Target, an RrF2 family transcriptional regulator from Bacillota (possibly a single domain of it): MNKSTDYAIRILLYLGTKEGVWNTGDISKAMKIPEREASSLLKELTSVEVLKSTRGKHGGYTLSRNLENISMYDVISWTTKDTQIHACLKHPDECSRNYTESCKVRKCFRDLQVLVENKLQSITLDEFI

Starting binder, a 122-residue nanobody: QVQLQESGGGLVQAGGSLRLSCAVSGSTFSSLIMDWYRQAPGKQRELVASLDTDGDTYYADSVKGRFTITRDNAKNTVYLQMNSLKPEDTAVYYCHARPEFGDRLAGHLRYWGQGTQVTVSS

Residues are numbered sequentially along each chain, without an antibody numbering scheme. All structures and effects on binding described here came from prediction, not from laboratory measurement.

The site was largely helical. The binder's CDR3 lay across target Y73 to W78 and reached E44, T83 and E117, while its CDR2 met the stretch from target R106 to L115. Binder framework residues Y37 and L47 contacted target N118. This design served as the initial lead.

## Candidate 1: G102N/R104V

Predicted engagement of the target by the G102N/R104V variant waned sharply. In the current lead, the backbone of binder G102 hydrogen-bonded to target S77, while binder R104 formed a salt bridge with target E44 and lay against W78. Valine cannot form that bridge, but the variant could not be placed reliably, and neither mutation could be blamed alone.

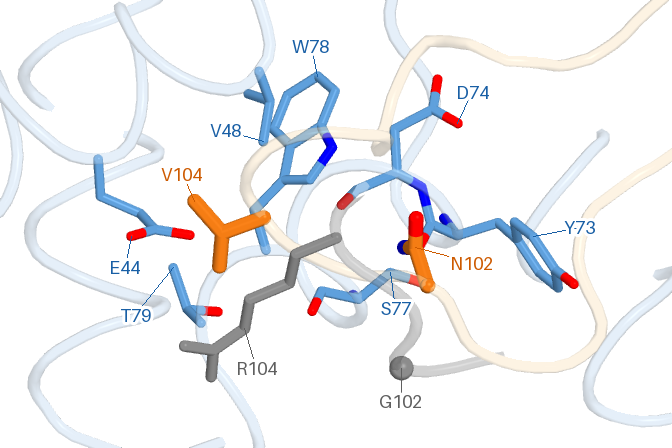
G102N/R104V laid onto the earlier pose near target E44, S77 and W78, with old side chains gray, new ones orange and target residues blue. Each close-up shows one of several predicted models, with close polar atoms joined by dashes; some don't hold up in repeat predictions, and the text doesn't count them.

## Candidate 2: F101L/G102P

Once F101L/G102P was introduced, the nanobody became a much weaker binder in the model. Binder F101 had nestled among target Y73, I76, T83, E117 and L120, with backbone hydrogen bonds to Y73 and T83. No dependable pose emerged. Leucine's smaller surface, proline's rigid backbone or both may have spoiled the fit.

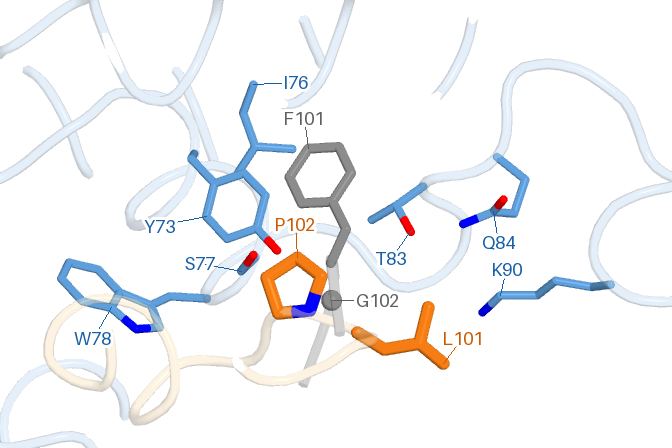
F101L/G102P laid onto the earlier pose near target Y73, I76, S77 and T83.

## Candidate 3: D56N/E100P

The complex bearing D56N/E100P was likely tighter than that of the current lead. Binder N56 still rested against target R110 but gave up the aspartate's salt bridges to R106 and R110, and binder D52 lost its bridge too. Binder P100, like the glutamate before it, only grazed the target, while binder A106 gained contact with target E49.

These contacts did not readily explain the gain. Proline may have stiffened CDR3 in a useful shape, but the mutations were not separated. Both were carried forward in the new lead.

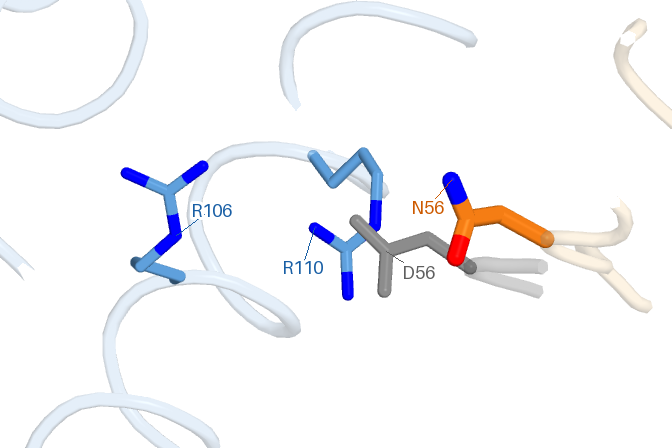
D56N beside target R106 and R110.

## Candidate 4: Y58H/L109V

Y58H/L109V likely made the nanobody a far looser binder than the current lead. Binder Y58 had covered target D111, V114 and L115; histidine added a hydrogen bond to D111 but lost L115. Binder V109 only brushed target R65, which leucine had leaned on. The new bond apparently did not repay the lost packing, and the lead stayed.

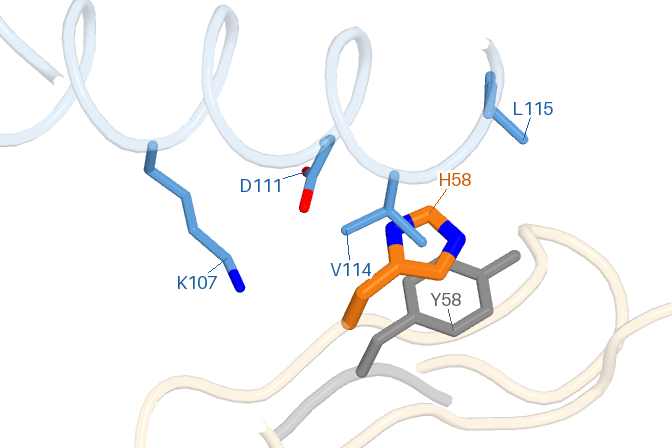
Y58H near target D111, V114 and L115.

## Candidate 5: G102P/L109I

Modelled engagement by the G102P/L109I variant fell steeply. Binder P102 pressed against target S77 and T83, but glycine's backbone hydrogen bond to S77 was gone, as was the one from binder F101 to target Y73. Binder I109 made no lasting contact in place of leucine's with target R65. Proline, which has no backbone NH, may have distorted the loop, though its effect was not isolated.

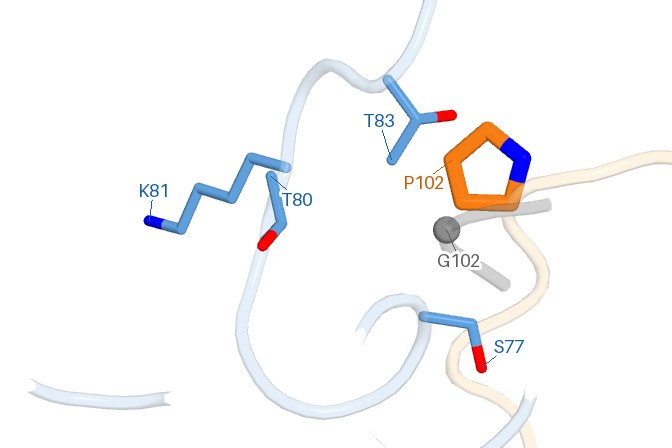
G102P near target S77 and T83.

## Candidate 6: F101H

With F101H introduced, the nanobody was predicted to bind far more weakly. Its position on the target became uncertain. Histidine is smaller and more polar than phenylalanine, so it probably made a poor partner for target Y73, I76 and L120.

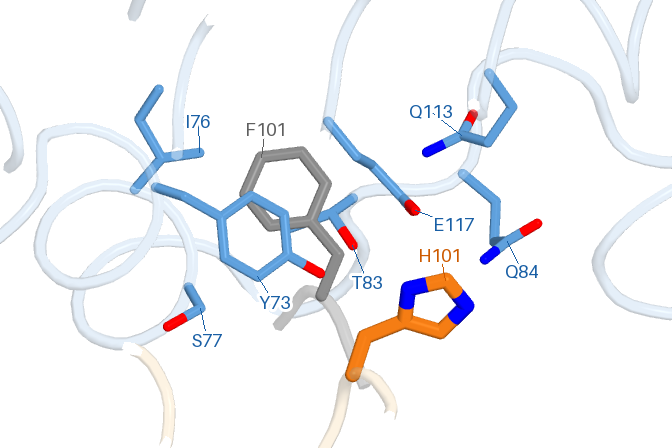
F101H near target Y73, I76, T83 and E117.

## Candidate 7: F101Y

The complex bearing F101Y was likely much looser than that of the current lead. No trustworthy pose was found, although tyrosine adds only a hydroxyl. The hollow by target I76 and L120 may have lacked room or a partner for that group. Aromatic character alone was evidently insufficient.

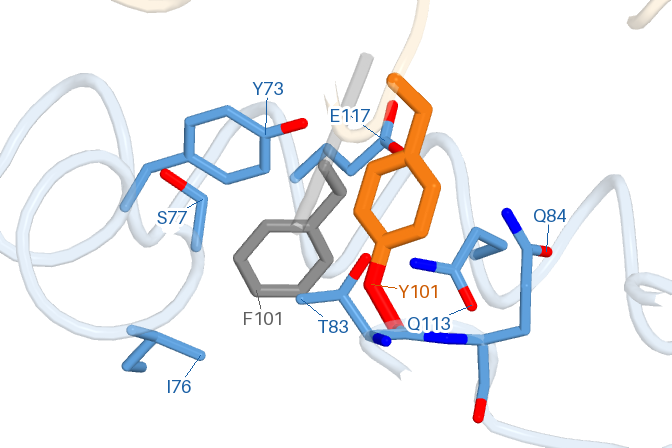
F101Y near target Y73, I76, T83 and E117.

## Candidate 8: T57V

T57V likely left the binder neither tighter nor looser than the current lead. The backbone hydrogen bond from binder T57 to target K107 gave way to a glancing contact, suggesting that it contributed little. Valine closely matches threonine in shape, but it offered no advantage and was not retained.

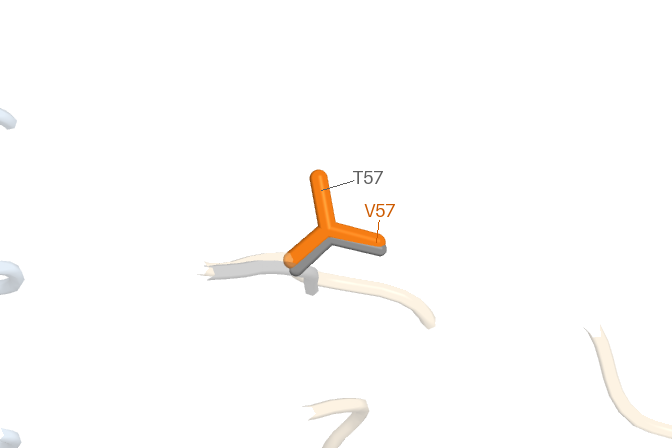
T57V, with no target residue close enough to be drawn.

## Candidate 9: T57L/G102N

Engagement by the T57L/G102N variant was predicted to drop heavily. Binder L57 kept the backbone bond to target K107, but binder N102 lost the one to target S77 and only skimmed K81, T83 and Q84. Binder H108 gained a hydrogen bond to the backbone of target V48, while binder F101 lost its bond to target Y73, and binder A106 and L109 lost their packing. With the damage concentrated in CDR3, G102N was the likelier cause.

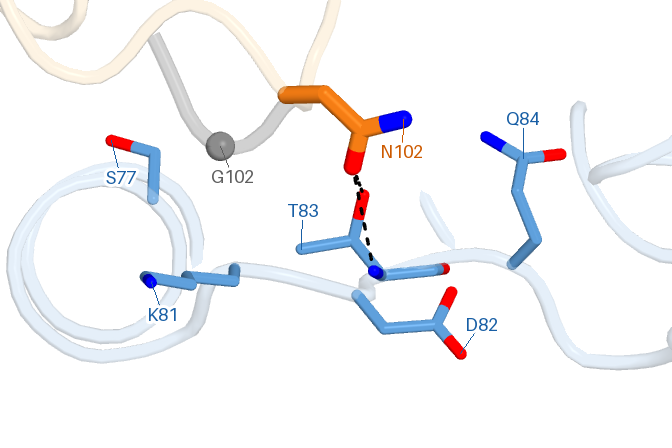
G102N near target S77, K81, T83 and Q84.

## Candidate 10: R98L/D103N

Once R98L/D103N was introduced, computed binding became much weaker. Binder R98 had lain against target Y73, hydrogen-bonded to it and formed a salt bridge with E117, whereas binder D103 only brushed target S77 and W78. Leucine can supply neither polar interaction, making it the stronger suspect, but no reliable pose was available to check this.

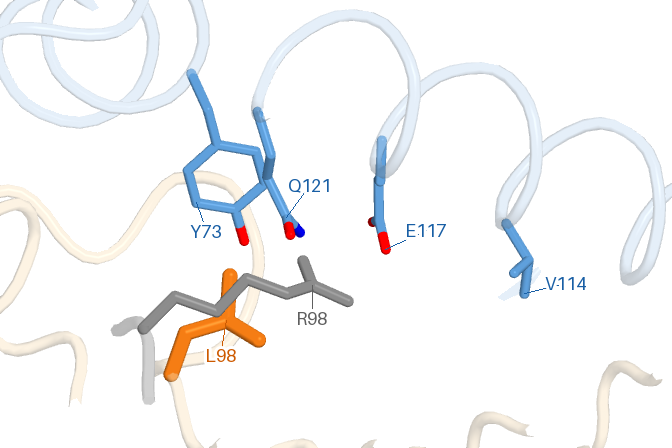
R98L near target Y73, V114, E117 and Q121.

## Candidate 11: Y58I/F101T

The complex bearing Y58I/F101T was likely far looser than that of the current lead. The pair removed the binder rings that had covered target V114 and L115 in one patch and Y73, I76 and L120 in another. The variant had no convincing pose, perhaps because smaller, branched side chains could not cover those surfaces.

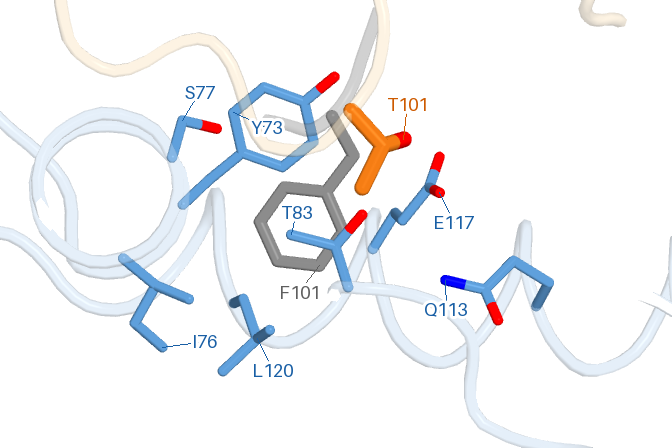
F101T laid onto the earlier pose near target Y73, I76, T83 and L120.

## Candidate 12: G107M

G107M likely made the nanobody a tighter binder than the current lead. Binder G107 had only skirted target V48 and E49, whereas methionine settled against Y73, D74, S77 and W78. Binder R104 gained a backbone hydrogen bond to target W78, while binder A106 and L109 let go of target E49 and R65.

A flexible, nonpolar side chain beside the target's aromatic rings apparently outweighed those losses. G107M joined D56N/E100P in the new lead.

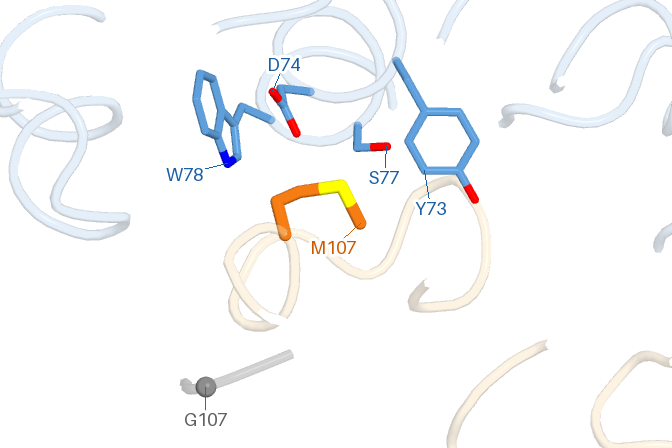
G107M near target Y73, D74, S77 and W78, with the old binder laid onto the new pose.

## Candidate 13: G102Q/R104V

Predicted engagement by the G102Q/R104V variant weakened greatly. In the current lead, binder R104 bridged to target E44, hydrogen-bonded to S47 and W78, and lay along V48 and W78. Valine lacks that reach, and glutamine may have crowded the spot where binder G102 met target S77. The pose was too uncertain to distinguish these explanations.

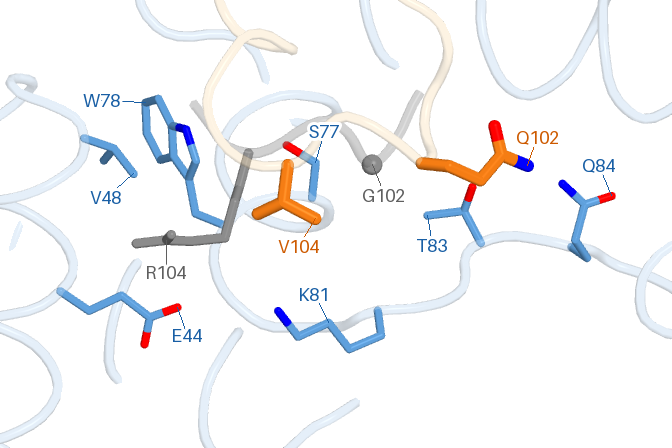
G102Q/R104V near target E44, V48, S77 and W78.

## Candidate 14: F101T

After F101T was introduced, the nanobody became a much weaker binder in the prediction. It again lacked a credible pose, this time with binder Y58 intact. Small, polar threonine presumably left the space by target Y73, I76 and L120 underfilled.

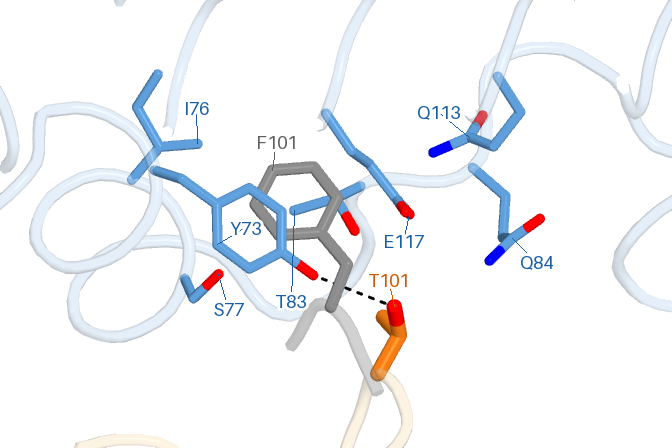
F101T near target Y73, I76, T83 and E117.

## Candidate 15: F101V/R104S

The complex bearing F101V/R104S was likely much looser than that of the current lead. Valine stayed nonpolar but lacked the ring that had met target Y73 and I76, and serine had neither the charge nor the length to pair with target E44. No pose could be trusted, and either mutation might have been responsible.

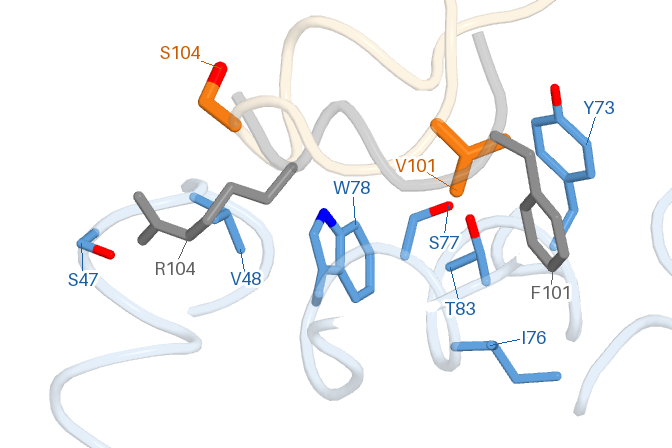
F101V/R104S laid onto the earlier pose near target S47, V48, Y73, I76 and W78.

## Candidate 16: R104T

R104T likely made the binder far looser than the current lead. Threonine lost arginine's salt bridge and hydrogen bonds and only grazed target V48, S77 and K81. Binder M107 also slipped off target Y73, D74 and S77, while binder R98 and R110 picked up target Q121. The arginine therefore seemed to help position the surrounding loop.

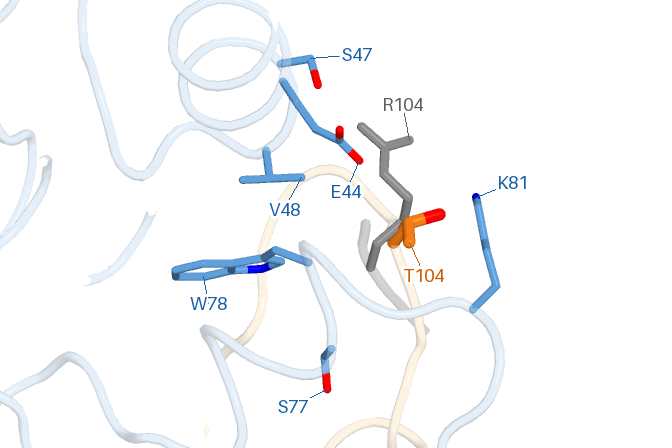
R104T near target E44, S47, V48, S77 and W78.

## Candidate 17: R104P

Computed engagement by the R104P variant declined sharply. Proline kept the backbone hydrogen bond to target W78 but lost arginine's contacts with E44, S47 and V48. Binder M107 shifted from target Y73 and S77 toward V50 and R65. The backbone bond apparently could not stand in for the long, charged side chain.

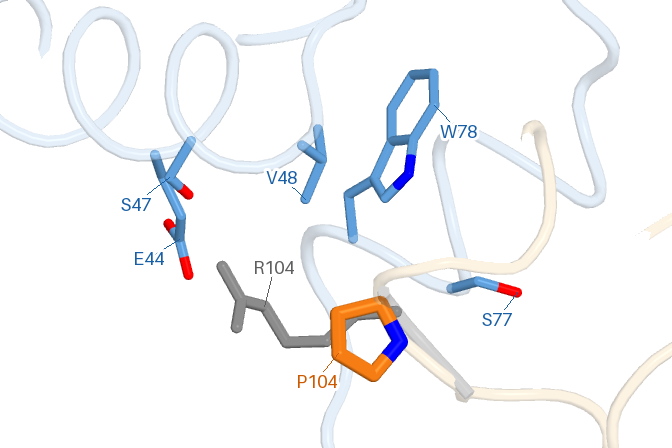
R104P near target E44, S47, V48 and W78.

## What the predictions favored

The best design was candidate 12, carrying D56N/E100P/G107M. It was predicted to bind far better than the starting nanobody, with moderate confidence in its modelled interface.

Its sequence: QVQLQESGGGLVQAGGSLRLSCAVSGSTFSSLIMDWYRQAPGKQRELVASLDTDGNTYYADSVKGRFTITRDNAKNTVYLQMNSLKPEDTAVYYCHARPPFGDRLAMHLRYWGQGTQVTVSS

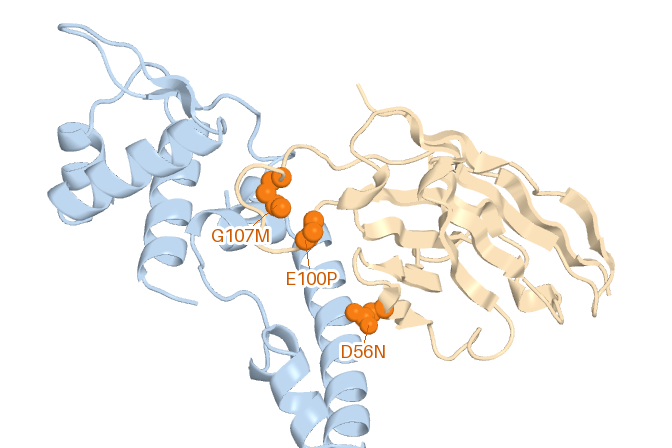
The whole final complex, with the target pale blue, the binder pale orange and side chains that differ from the start as orange spheres.

The clearest preferences lay in the binder's CDR3. The predictions favored phenylalanine at 101, against target Y73, I76 and L120; a long, positive arginine at 104, reaching target E44 across V48 and W78; and a flexible, nonpolar methionine at 107, beside target Y73 and W78. Single mutations supported each choice.

Evidence from paired mutations was less direct. It favored keeping binder G102 close to target S77, binder R98 paired with target E117, and the broad ring of binder Y58 over target V114 and L115. Binder position 57 tolerated valine, and D56N/E100P helped as a pair despite the loss of salt bridges.

The changes to avoid were smaller or more polar residues at binder position 101, shorter neutral ones at 104 and, more tentatively, any side chain at 102. Overall, the predictions favored adding nonpolar contact with the target's Y73 and W78 while preserving the CDR3 contacts around them.